# Design review of a nanobody against DNA topoisomerase IV

The target was a Flavobacteriales protein annotated as DNA topoisomerase IV, possibly a single domain of it. Its binding site lay mostly on β-strands and adjoining loops, where hydrophobic side chains sat among several lysines.

Target sequence: MNNLRAPLFLLLLLLTSCYNSERNCKEFQVGSFEFQSISDKGDTLKTRFKRTKELEIGYFNNNIDSNSVKWVSDCECIYKKINPKSLNERKPVQMKILSTFEDTYVFEYSFVGDIKNTQRGLAKKISE

Starting nanobody (VHH): AVQLQASGGGFVQPGGSLRLSCAASGFDLSNYDAGWFRQAPGKEREFVSYINRSGSTIYYEDSVKGRFTISRDNSKNTVYLQMNSLRAEDTATYYCAAWKNVGYFEMGPAYWGQGTQVTVSS

Predicted complex (target, then binder):
Amino acid sequence: MNNLRAPLFLLLLLLTSCYNSERNCKEFQVGSFEFQSISDKGDTLKTRFKRTKELEIGYFNNNIDSNSVKWVSDCECIYKKINPKSLNERKPVQMKILSTFEDTYVFEYSFVGDIKNTQRGLAKKISE
Amino acid sequence: AVQLQASGGGFVQPGGSLRLSCAASGFDLSNYDAGWFRQAPGKEREFVSYINRSGSTIYYEDSVKGRFTISRDNSKNTVYLQMNSLRAEDTATYYCAAWKNVGYFEMGPAYWGQGTQVTVSS
Repeated sequence: MNNLRAPLFLLLLLLTSCYNSERNCKEFQVGSFEFQSISDKGDTLKTRFKRTKELEIGYFNNNIDSNSVKWVSDCECIYKKINPKSLNERKPVQMKILSTFEDTYVFEYSFVGDIKNTQRGLAKKISE
Repeated sequence: AVQLQASGGGFVQPGGSLRLSCAASGFDLSNYDAGWFRQAPGKEREFVSYINRSGSTIYYEDSVKGRFTISRDNSKNTVYLQMNSLRAEDTATYYCAAWKNVGYFEMGPAYWGQGTQVTVSS
């Protein structure tokens, strides 16, 4: 049935194009975000972080973490420690946005070159 | 006692300037990254500016770029925030903090100042 196959091919091409155009990683490159995880005891842990073009700084209660950020594509950035003191601190981390939906994104991260130890998470943009 | 003491706040008109100081006692600030944060009534605490321990790396939140300048004088164990061209939206309690980076996404404890009020109003 050649006529049915032609419309199906066009539909599949449109679906892949629409799917790619709907993923907007750039909207999540900067802003204030919330990452949520579950502790071993079952408690919900919320980490807040601010990402600028060049810095990600997380703060929760009285604790702080800071890293430089460099976007290498629309959906992928590299984190580095600022003034690393050891070989472990010199290891950069890659983060990749896998999907976006409304004000949330799903991401994965690992040390660069260590993709078998990838972690995944979900973050919510709470303000610009 | 170990503490950070933030000072230098006050009342200013829009367009005015203030210089905040954050003096450390009981520990050597030169071993720490430092930053300024602020919290307006009814809002979450937000990042303002960052300076690494050597002073060689500095970042600002976008709304303060070109108006605020962070600096440190490790011989005086002090971090500063020069605030120029102040606006009503800069009204907040300003907090300084000092911390060491431990690992990626591993938050370590920070020293926090008690805060100093900045009020920008005509």

Every structure here was modelled, and every outcome was predicted from those models rather than measured. Residues are numbered sequentially along each chain, not by an antibody scheme. Each mutant was made from, and compared with, the best design up to that point, called the parent sequence.

## CDR3 near target Y79 and V93

The first mutation was Y104R. Binder Y104 lay against target N67, Y79, K80, K81, K91, V93 and F111, and hydrogen-bonded to the backbone of K81 and K91. Y104R made predicted binding weaker. The arginine kept the bond to K91 and added one to N67, but lost the aromatic partners. It also brought a positive charge close to K81, a likely penalty in this lysine-rich patch.

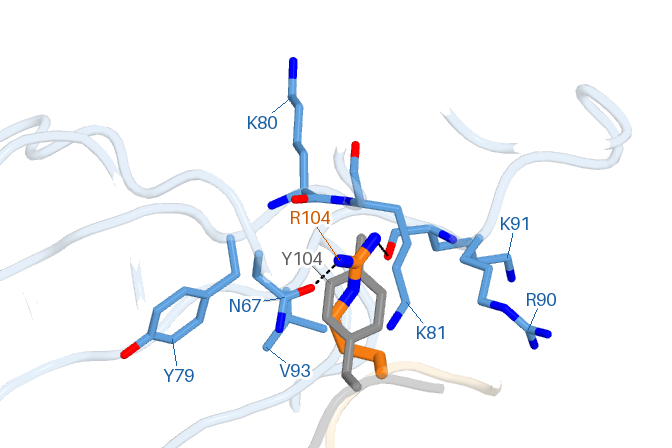
Y104R, with the old side chain in gray, the new one in orange, and target residues including N67, K81 and K91 in blue. Throughout, dashed lines are the polar contacts of just the one model drawn; the text follows the consensus of the predictions, so the two can differ.

Y104P replaced the same broadly engaged tyrosine with proline. Per the model, it probably boosted affinity for the target, and it was carried forward. The proline touched only target K81 and V93, while binder N101 traded a hydrogen bond to the backbone of target S66 for one to K81. Proline restricts the backbone, so a better-organized loop may have outweighed the lost contacts.

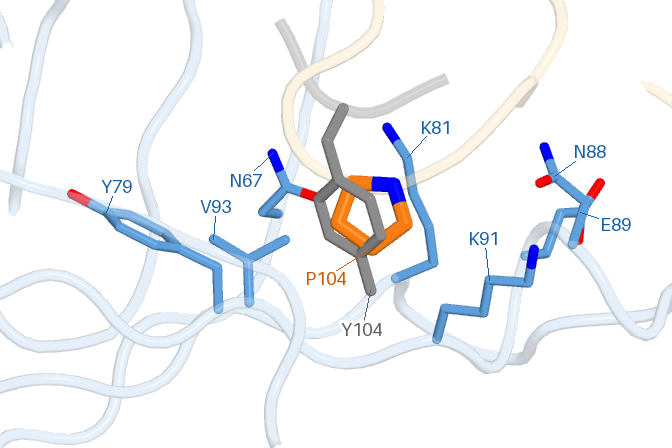
Y104P among target residues including Y79, K81, K91 and V93.

F105L changed the next binder residue, whose ring rested on target Y79, V93 and Y109 and whose backbone hydrogen-bonded to D65. The F105L mutant was predicted to bind the target more tightly than the parent sequence, and took its place. Leucine kept all of these contacts, so they did not explain the gain. A smaller aliphatic side chain may simply have fitted more easily.

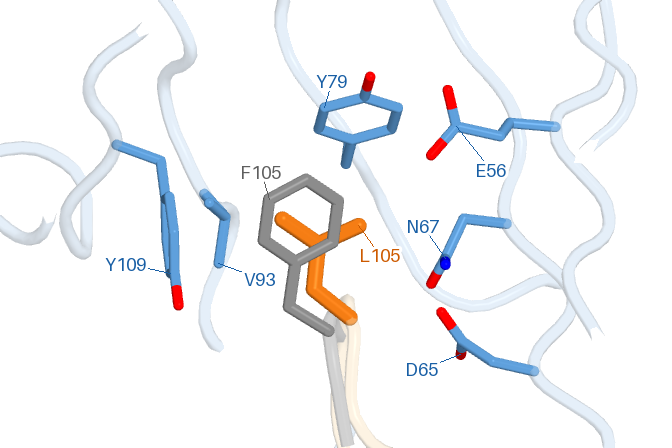
F105L beside target D65, Y79, V93 and Y109.

## CDR2 near target L55

Y59W enlarged a binder tyrosine that contacted target E54, L55 and I82. It made modelled binding weaker. The tryptophan met target K50, T52 and L55, while binder F47 lost K50 and L55 and binder F37 lost target I57. The larger ring seemed to gain its contacts at the framework's expense.

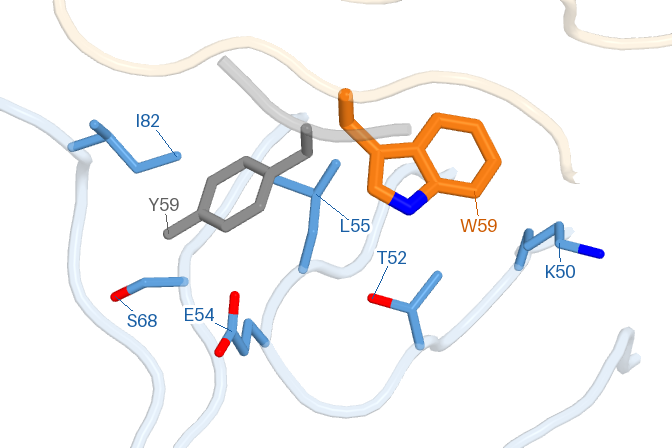
Binder Y59W with target K50, T52, E54, L55 and I82.

## CDR3 along target N62 to D65, and the CDR2 loop

E106S shortened a binder residue whose backbone hydrogen-bonded to target D65. According to the model, it probably lowered affinity sharply. The serine lost that bond and only grazed target D65 and K81. Glutamate may have helped position the loop, and its negative charge may have suited the nearby lysines, although it had shown no salt bridge.

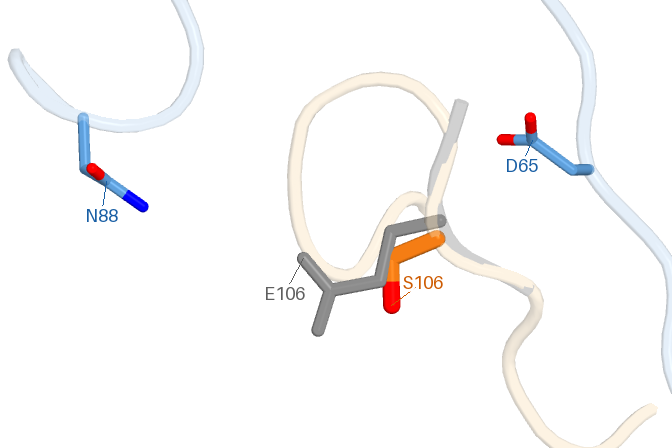
E106S near target D65 and N88.

G108Y added a large side chain where binder glycine made a main-chain hydrogen bond with the backbone of target I64. The resulting complex was predicted to be far less tight than that of the parent sequence. The bond survived and the ring found no target partner, leaving the loss unexplained by contacts. The loop may have needed a backbone shape that glycine adopts most easily.

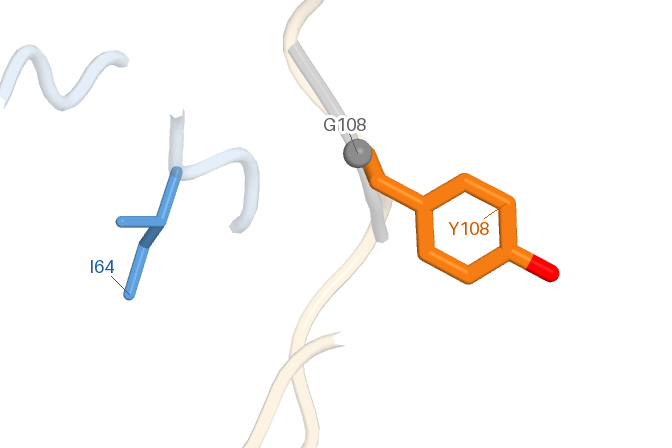
G108Y next to target I64.

P109N replaced a binder proline that only brushed target N62 and N63. It weakened predicted binding. Asparagine touched those residues just as lightly, but the backbone bond from binder L105 to target D65 disappeared. This suggested that the proline mattered for loop shape more than for direct contact.

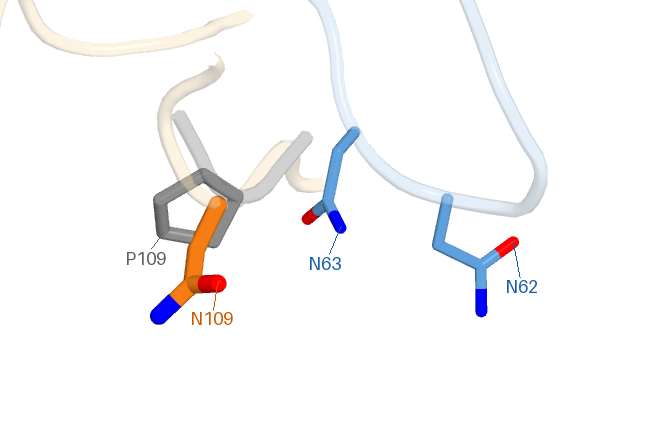
P109N beside target N62 and N63.

N52D, S54E and G108D were made together. Binder N52 had rested against target I82, S54 had skimmed N83, and G108 had paired with the backbone of I64. Per the model, the combination probably lowered affinity greatly. No reliable pose emerged, so new contacts could not be read. Losing the glycine was a plausible cause, given G108Y, but could not be separated from the added negative charges.

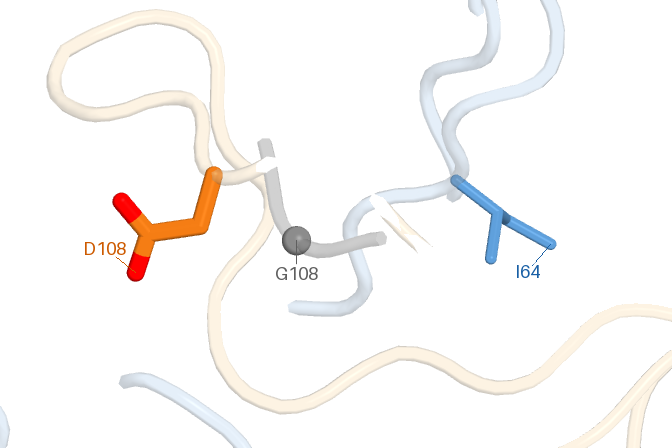
G108D, one of the mutant's three mutations, next to target I64.

P109H revisited the binder proline at the edge of target N62 and N63. This mutant was expected to bind less tightly than the parent sequence. Histidine made only glancing contact, and binder L105 again lost its backbone bond to target D65. The same loss with two different replacements supported a structural role for the proline.

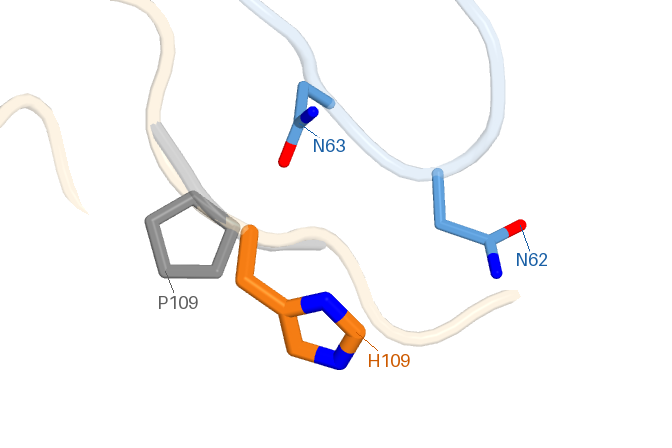
P109H beside target N62 and N63.

## The CDRs across the target's strands

D33F, N52S and L105F altered all three CDRs. Binder D33 had hydrogen-bonded to target S66, N52 had touched I82, and L105 had sat against Y79, V93 and Y109 with its backbone bonded to D65. Together the mutations made predicted binding much weaker, and the nanobody could not be placed with confidence. L105F undid an earlier gain, and a bulky nonpolar residue at 33 may have added to the cost, but the individual shares were unknown.

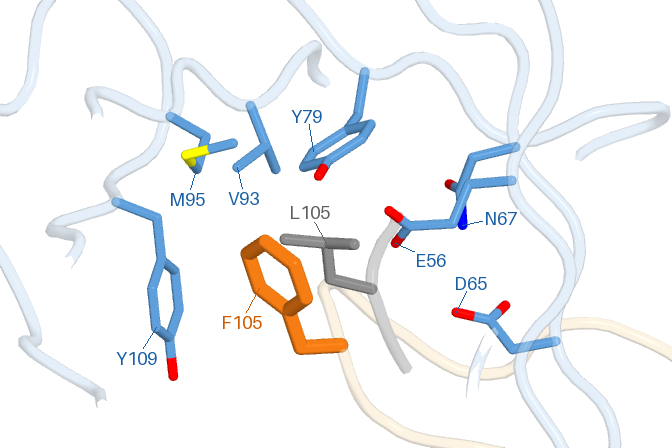
L105F, one of the mutant's three mutations, with target D65, Y79, V93 and Y109.

Y59L put a smaller residue in place of the binder tyrosine on target E54, L55 and I82. In the model, it probably reduced affinity. Like tryptophan, leucine shifted to target K50, T52 and L55. Binder F37 again lost target I57 and binder F47 lost L55, while the backbone bond to target Y59 passed from binder R45 to F47. Since both larger and smaller replacements disturbed the framework, tyrosine's particular shape seemed to help seat it.

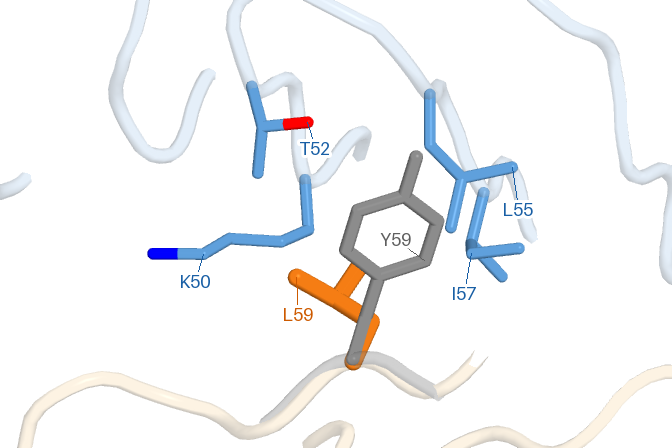
Binder Y59L, with the old binder laid onto the new pose, near target K50, T52, L55 and I57.

A110Q lengthened a binder alanine that leaned on target I64 and shared a backbone hydrogen bond with N62. The modelled complex was far less tight than that of the parent sequence. Its pose was too uncertain to interpret, but a long polar side chain may not have fitted where a methyl group had met I64.

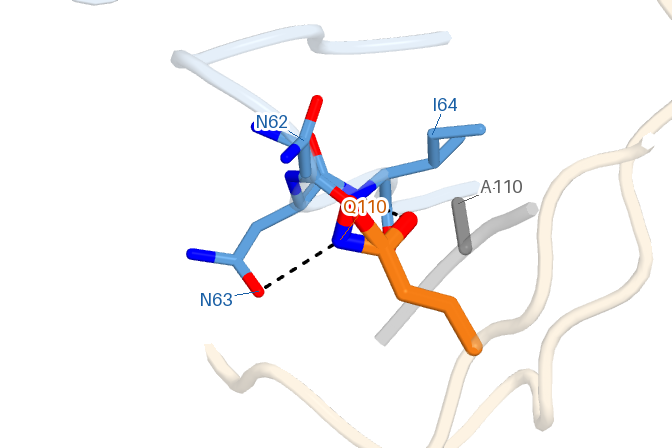
A110Q alongside target N62, N63 and I64.

## CDR1 and CDR3 near target S66 and F60

N31S, D33Q and M107F came together. Binder N31 had no consistent target contact, D33 hydrogen-bonded to target S66, and M107 lay across target G58, Y59, N63, I64 and D65. The mutations made predicted binding stronger, and all three entered the parent sequence.

F107 kept the methionine's partners and also reached target T47 and F60, whereas Q33 only brushed S66 and I82. Binder N52, N101 and G103 gained hydrogen bonds to target N83, I82 and K81, respectively, although some contacts went, including the bond from binder L105 to target D65. Broader packing by the aromatic ring was a reasonable explanation, but no mutant isolated it.

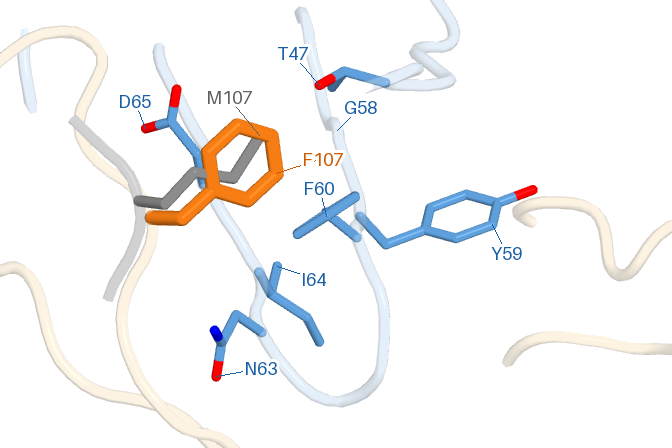
M107F, one of the mutant's three mutations, with target T47, G58, Y59, F60, N63, I64 and D65.

Q33D, L105F and F107M restored three starting residues. They replaced the glutamine near target S66 and I82, the leucine on Y79, V93 and Y109, and the ring that reached T47 and F60. Per the model, they probably lowered affinity by a wide margin. M107 lost T47 and F60, and D33 approached S66 without regaining its hydrogen bond. F105 kept the leucine's partners and recovered a backbone bond to target D65, while binder E106 lost its own. The result agreed with the earlier gains without showing which reversal mattered most.

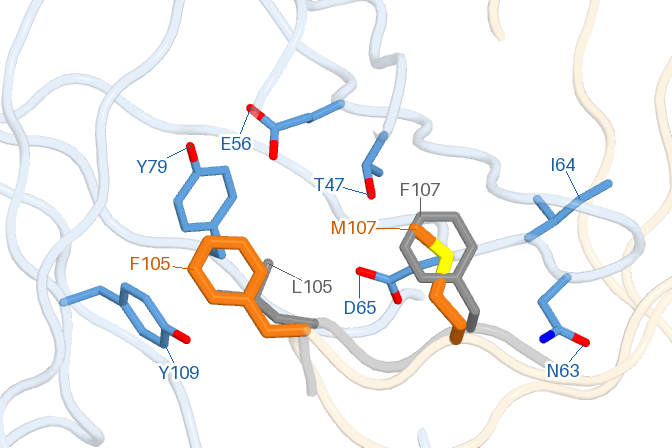
F107M and L105F among target residues including T47, I64, D65, Y79 and Y109.

Q33T changed only the binder glutamine that lightly touched target S66 and I82. This mutant was predicted to bind far less tightly than the parent sequence, and gave no dependable pose. Such sparse contacts did not account for so large a loss. Threonine, unlike aspartate or glutamine, branches next to the backbone and may have disturbed the nanobody's local packing.

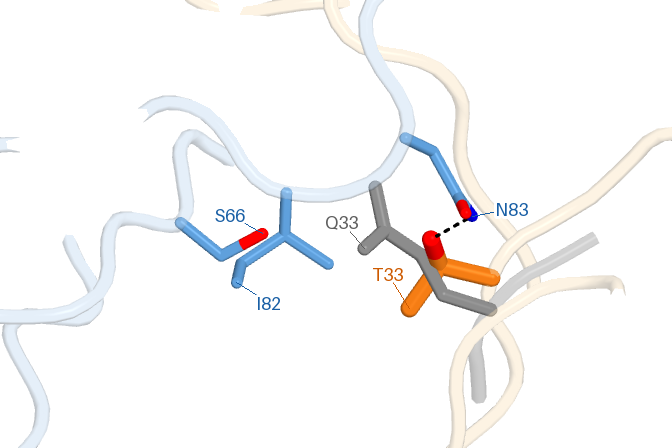
Q33T near target S66, I82 and N83.

## The whole interface

The best design carried N31S, D33Q, Y104P, F105L and M107F. It was predicted to bind far better than the starting nanobody, with a confidently modelled interface.

Final sequence: AVQLQASGGGFVQPGGSLRLSCAASGFDLSSYQAGWFRQAPGKEREFVSYINRSGSTIYYEDSVKGRFTISRDNSKNTVYLQMNSLRAEDTATYYCAAWKNVGPLEFGPAYWGQGTQVTVSS

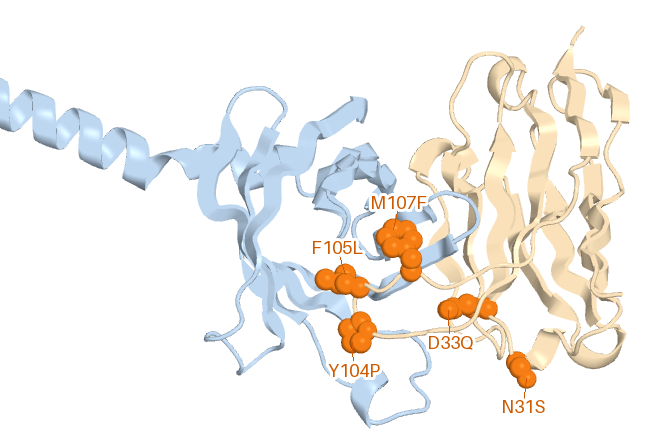
The final complex, with the target in pale blue, the binder in pale orange, and side chains that differ from the start as orange spheres.

The predictions favored a binder that covered the target's hydrophobic L55, I57 and I64 with aromatic side chains. Binder F37, F47, Y50, W99 and W112 did this, beside a salt bridge from binder E61 to target K50, though none of these was varied. At binder position 59, tyrosine was preferred to tryptophan or leucine.

In CDR3, the models favored proline at 104, leucine at 105 against target Y79, V93 and Y109, and phenylalanine at 107 reaching target T47 and F60, the last supported only in company with binder S31 and Q33. They also favored keeping acidic E106, small G108 and A110, and rigid P109, the stretch whose backbone ran along target N62 to D65. They disfavored arginine beside target K81, larger side chains at binder 108 or 110, and threonine at 33. Light contact with the target did not make a position safe to change.